The binder covers a patch of short helices and flanking loops on a LysM peptidoglycan-binding domain-containing protein from Saprospiraceae. This surface mixes lysines and acidic residues with exposed hydrophobic side chains.

Target sequence: MTHTPNREVTVTIADGNPTSKNSNAFQYHQIEKGDTLYNLSKKYNTSVDSIKTINNLGDEGIKIGQTIRIQ

Starting antibody Fv: VH: QVQLVQSGAEVKKPGSSVKVSCKASGGTLDVYDISWVRQAPGQGLEWMGGIIPKYDVTNYAQKFQGRVTITADESSAYMELSSLRSEDTAVYYCATLPGDGDDEDIDYWGQGTLVTVSS VL: DIQMTQSPSTLSASVGDRVTITCRASQNVYSYLAWYQQKPGKAPNLLIYKASTLHTGVPSRFSGSGSGTEFTLTISSLQPDDLATYYCQQYNKPITFGQGTKVEVK

Numbering is sequential along each chain, and residues without a heavy-chain or light-chain label belong to the target. Both the structures and the effects of mutations on binding are computed rather than measured.

## Round 1

The binder is changed by heavy-chain K54Y, replacing a CDR-H2 lysine that forms salt bridges with E32 and D35. What follows for predicted binding is impairment. The variant cannot be placed reliably, but losing a positive charge beside two acids is a plausible cause.

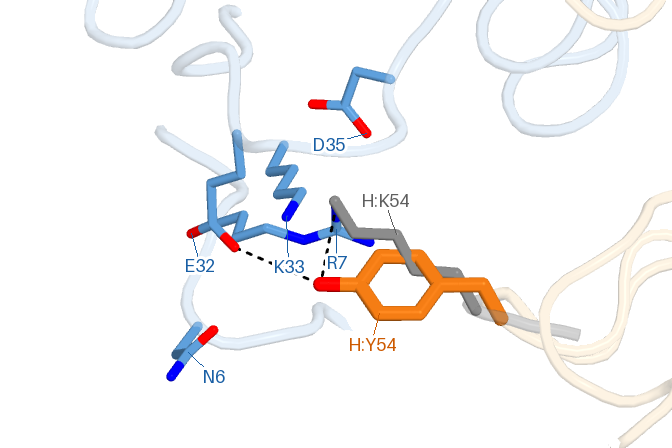
Heavy-chain K54Y beside E32, K33 and D35, with the old side chain gray, the new one orange and target residues blue. The close-ups each come from a single predicted structure, whose polar contacts are dashed; some don't hold up in repeat predictions, and the text doesn't count them.

## Round 2

Heavy-chain Y55V replaces a ring that hydrogen-bonds to H29 and D35 and rests against L40 and K43. Heavy-chain G99Y and G101P replace glycines that graze T36. In this variant, the modelled bond with the target is weaker than in the incumbent, still the starting design. No dependable structure emerges, and the lost ring is only one suspect.

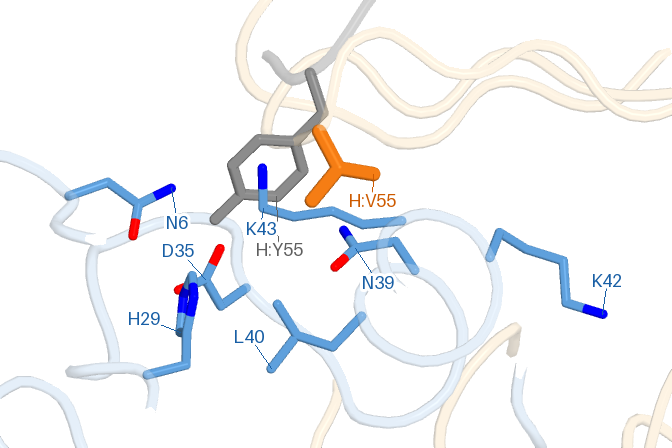
Heavy-chain Y55V, overlaid on the earlier pose, near H29, D35, L40 and K43.

## Round 3

Heavy-chain D100V alters a contact with L37, while light-chain Y30K and Y32A remove tyrosines touching D49. With these in place, predicted binding is weaker than for the incumbent. The pose is uncertain, and the effects cannot be separated.

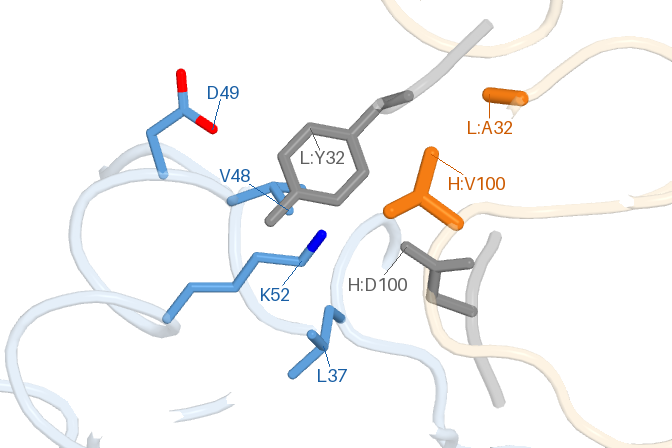
Heavy-chain D100V and light-chain Y32A near L37, V48, D49 and K52.

## Round 4

Heavy-chain K54E reverses the charge facing E32 and D35. Light-chain Y32F removes a hydroxyl near D49, and light-chain P94N replaces a proline skimming Y38 and K42. The computed consequence is impaired binding. Repulsion between acids may contribute, although no reliable pose confirms it.

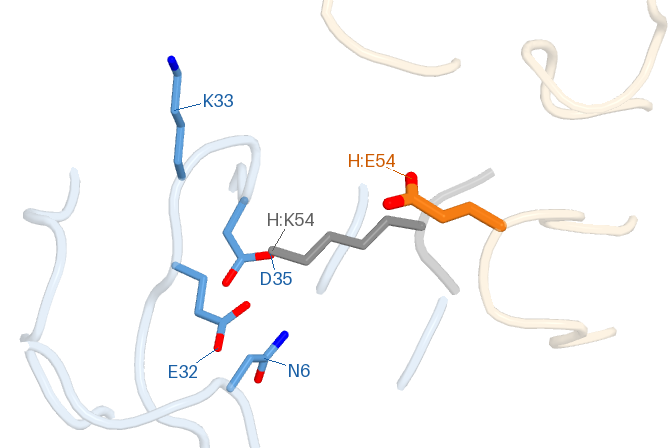
Heavy-chain K54E near E32, K33 and D35.

## Round 5

Heavy-chain Y55Q, light-chain Y32K and light-chain I95Q replace side chains lying against L40, V48 and Y38, respectively. This variant is predicted to hold the target more weakly than the incumbent. Its geometry is unresolved, but flexible polar groups may be poor substitutes for hydrophobic packing.

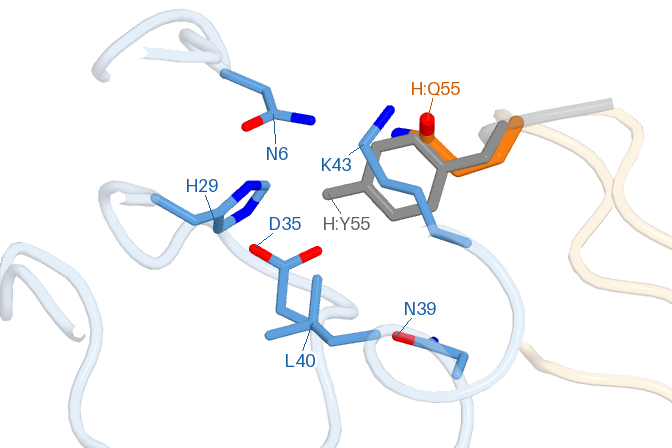
Heavy-chain Y55Q, overlaid on the earlier pose, near H29, D35, L40 and K43.

## Round 6

Heavy-chain V31I enlarges a residue touching K33, and heavy-chain D100E lengthens one that shares a backbone hydrogen bond with L37. With both in place, predicted binding is stronger, and the variant becomes the incumbent.

The old contacts persist, and the glutamate adds a salt bridge to K52. Its extra methylene probably provides the reach, though the isoleucine may also contribute to the gain.

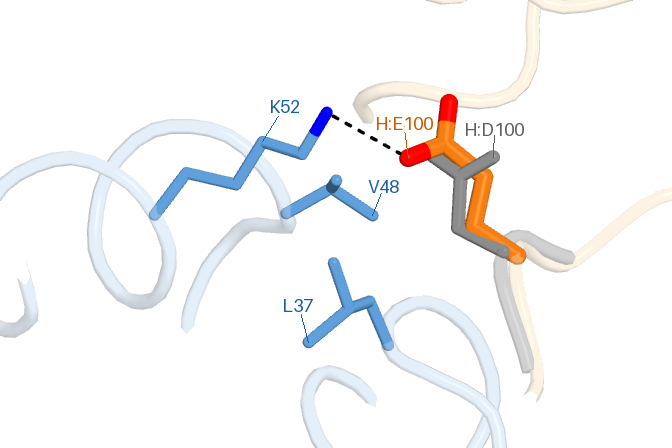
Heavy-chain D100E near L37, V48 and K52.

## Round 7

Heavy-chain G99W replaces a glycine now hydrogen-bonded to the backbone of L37 and Y38. Heavy-chain D102V removes an aspartate bonded to the I64 backbone. What follows for modelled binding is no net effect, so the incumbent stays.

The tryptophan lies against T36 and Y38, while the valine touches I64 and makes a backbone hydrogen bond with D35. These contacts may simply offset those lost.

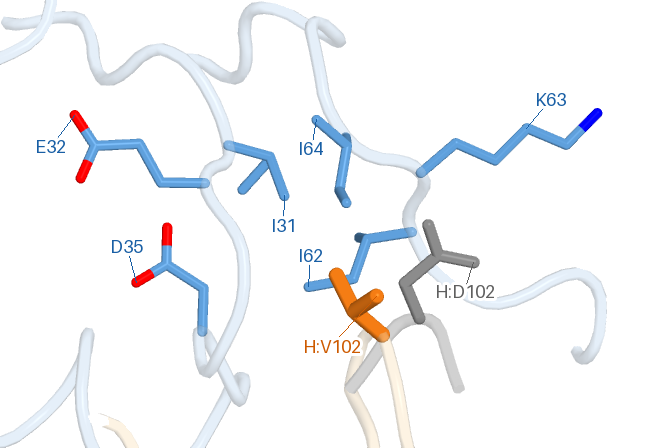
Heavy-chain D102V near D35, I62, K63 and I64.

## Round 8

Light-chain Y32V shrinks a CDR-L1 residue spanning V48, D49 and K52. In this variant, the predicted bond with the target is far stronger than in the incumbent, and the mutation is carried forward.

The valine touches only V48, but light-chain N92 gains hydrogen bonds to D49 and the V48 backbone. Removing the ring apparently lets this asparagine settle against the helix. A residue can thus lose contacts while helping its neighbour.

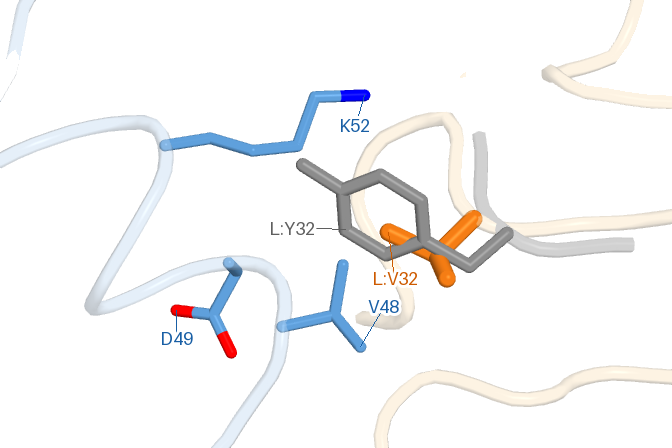
Light-chain Y32V near V48, D49 and K52.

## Round 9

Heavy-chain V57I enlarges a residue brushing K42 and K43, heavy-chain D102V removes an aspartate now paired with K63, and light-chain V32Y restores the ring beside V48. With these in place, computed binding is far weaker than for the incumbent.

The isoleucine meets K43 and the new valine meets I62 and I64, but light-chain N92 loses its recent hydrogen bonds and heavy-chain K54 its bridge to D35. Round 8 points to the restored tyrosine as a likely cause.

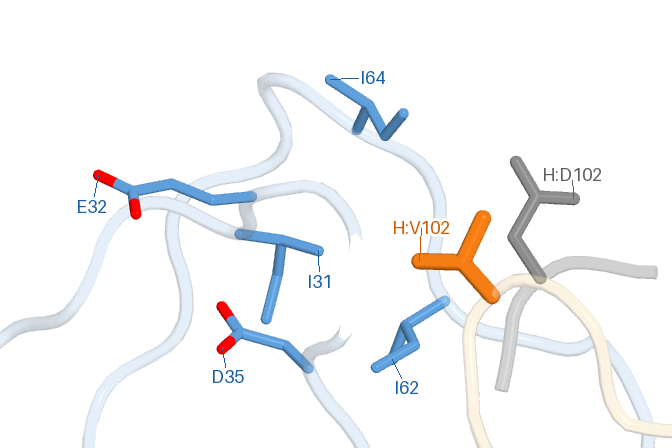
Heavy-chain D102V near D35, I62 and I64, with the old binder overlaid on the new pose.

## Round 10

The binder is changed by light-chain I95M, at a CDR-L3 position resting on Y38. No net effect on binding is predicted, and the isoleucine stays. Methionine keeps the contact, suggesting that either hydrophobic side chain can cover the ring.

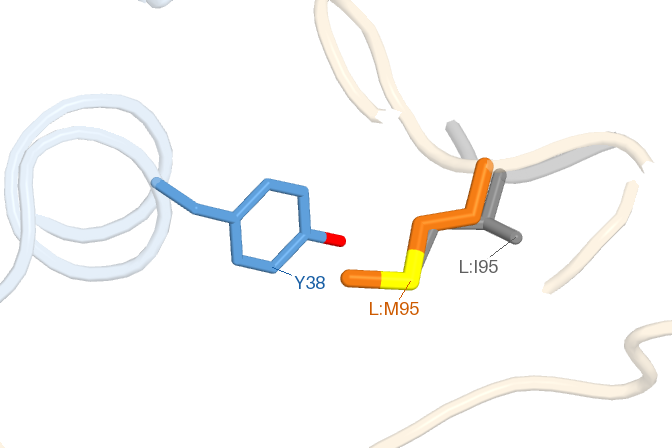
Light-chain I95M beside Y38.

## Round 11

Heavy-chain D33L replaces a hydrogen-bond partner of N39, and light-chain V32H replaces the valine against V48. This variant's modelled hold on the target is far weaker than the incumbent's.

The leucine meets Y38, the histidine hydrogen-bonds to K52, and the binder shifts, breaking hydrogen bonds from light-chain Y30 to D49 and light-chain K50 to D59. Either the lost polar anchor or the bulkier ring could be responsible.

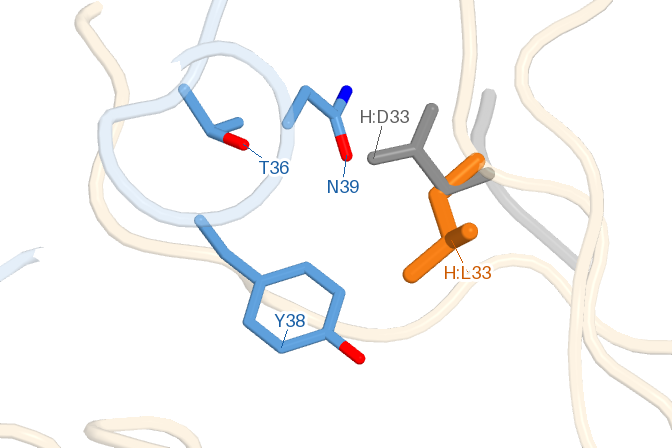
Heavy-chain D33L near T36, Y38 and N39.

## Round 12

Heavy-chain P98A changes a residue without lasting target contact, light-chain K93F one touching S47, and light-chain P94F one just reaching K42. With all three in place, predicted binding is stronger, giving a new incumbent.

Light-chain F94 lies against K42, whereas light-chain F93 only grazes the surface and the alanine makes no stable contact. Heavy-chain D102 loses its hydrogen bond to I64. Aromatic packing along the lysine may help, but so might removing two loop prolines.

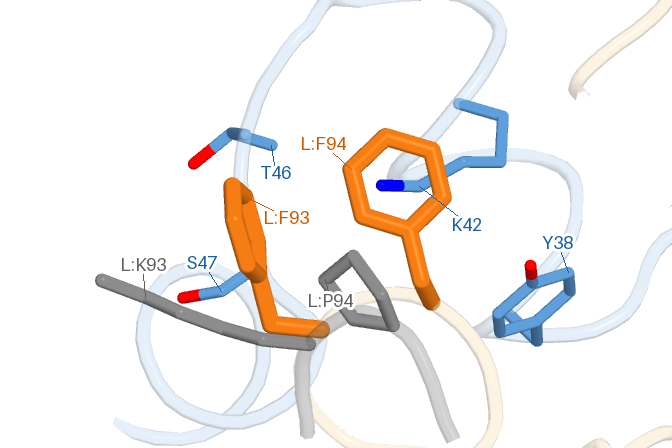
Light-chain K93F and P94F near Y38, K42, T46 and S47.

## Round 13

Light-chain Y91L replaces a tyrosine in marginal contact with Y38 and V48. The predicted result is impaired binding. Although the leucine packs against Y38 and the heavy chain gains contacts, light-chain F94 loses its packing against K42. The tyrosine may therefore support the shape of CDR-L3.

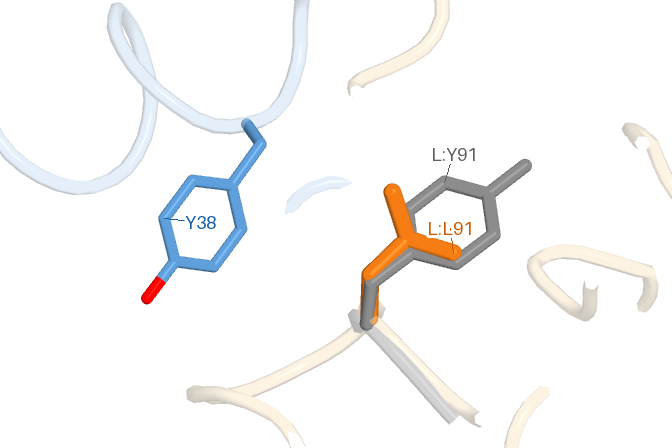
Light-chain Y91L beside Y38.

## Round 14

Light-chain N92R, F93D and F94Y replace the asparagine bonded to V48 and D49 and both phenylalanines near K42. Here the computed bond with the target is weaker than in the incumbent.

The arginine forms a salt bridge with D49 and the aspartate with K42, while the new tyrosine makes only glancing contact. The charge pairs apparently cannot repay the lost packing and hydrogen bonds, including that from light-chain Y30 to D49.

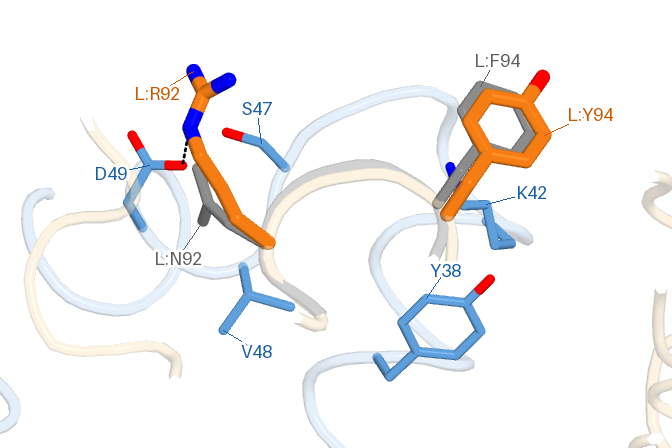
Light-chain N92R and F94Y near Y38, K42, V48 and D49.

## Round 15

Light-chain I95G deletes the side chain resting on Y38. With glycine in place, predicted binding is far weaker than for the incumbent. That contact disappears, as does the packing of light-chain F94 against K42. Since methionine is tolerated, hydrophobic bulk here probably both covers Y38 and steadies the loop.

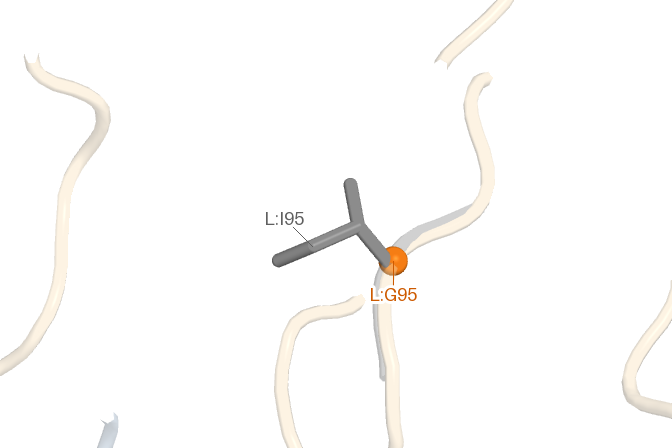
Light-chain I95G, with the old binder overlaid on the new pose.

## Round 16

Heavy-chain K54G removes the lysine bridging E32 and D35, heavy-chain D102E extends a residue touching I64, and light-chain Y30D replaces a hydrogen-bond partner of D49. What follows for modelled binding is severe impairment.

The glutamate bonds to the I64 backbone, but the pose shifts, and heavy-chain D33 and Y55 lose their hydrogen bonds to N39 and H29, respectively. The missing lysine and a new acid against D49 are both plausible causes.

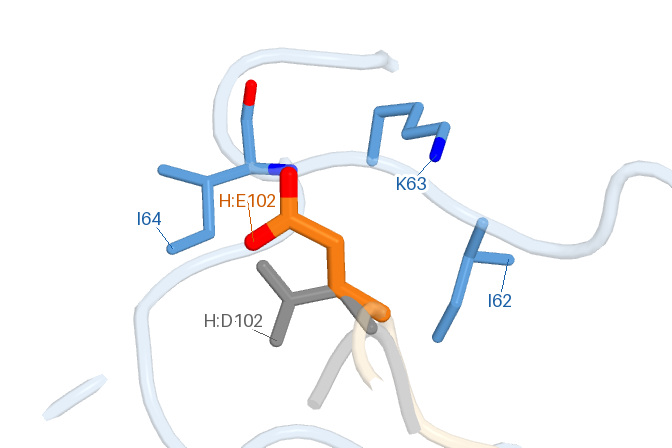
Heavy-chain D102E near I62, K63 and I64.

## What the target wants

The best design comes from round 12 and is predicted to bind far better than the start. It carries heavy-chain V31I, P98A and D100E with light-chain Y32V, K93F and P94F.

Final sequence: VH: QVQLVQSGAEVKKPGSSVKVSCKASGGTLDIYDISWVRQAPGQGLEWMGGIIPKYDVTNYAQKFQGRVTITADESSAYMELSSLRSEDTAVYYCATLAGEGDDEDIDYWGQGTLVTVSS VL: DIQMTQSPSTLSASVGDRVTITCRASQNVYSVLAWYQQKPGKAPNLLIYKASTLHTGVPSRFSGSGSGTEFTLTISSLQPDDLATYYCQQYNFFITFGQGTKVEVK

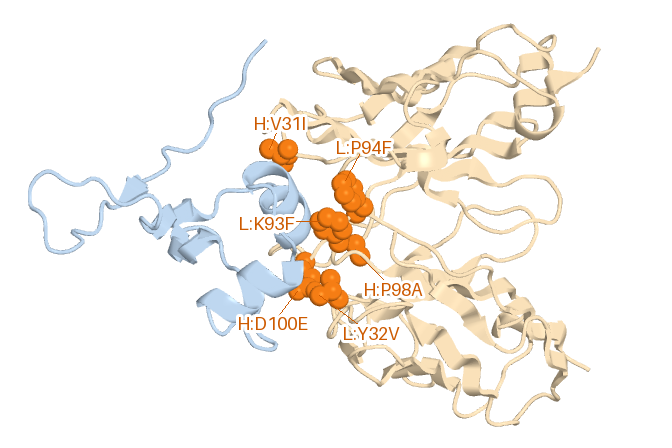
The final complex, with the target pale blue, the binder pale orange and side chains that differ from the start as orange spheres.

The predictions favor complementary charges, with a lysine at heavy-chain 54 facing E32 and D35 and a glutamate at heavy-chain 100 reaching K52. They also favor keeping heavy-chain Y55 against H29 and D35, and heavy-chain D33 bonded to N39. Of these four positions, only the lysine's is tested alone.

The favored light chain offers a compact valine at position 32 against V48, a hydrogen-bonding asparagine at 92, a tyrosine at 91, a substantial hydrophobic side chain at 95 against Y38, and probably a phenylalanine at 94 against K42. The changes to avoid are removing the positive charge at heavy-chain 54, putting a bulky ring at light-chain 32, stripping light-chain 95 to glycine, and trading well-placed hydrogen bonds and packing for new salt bridges.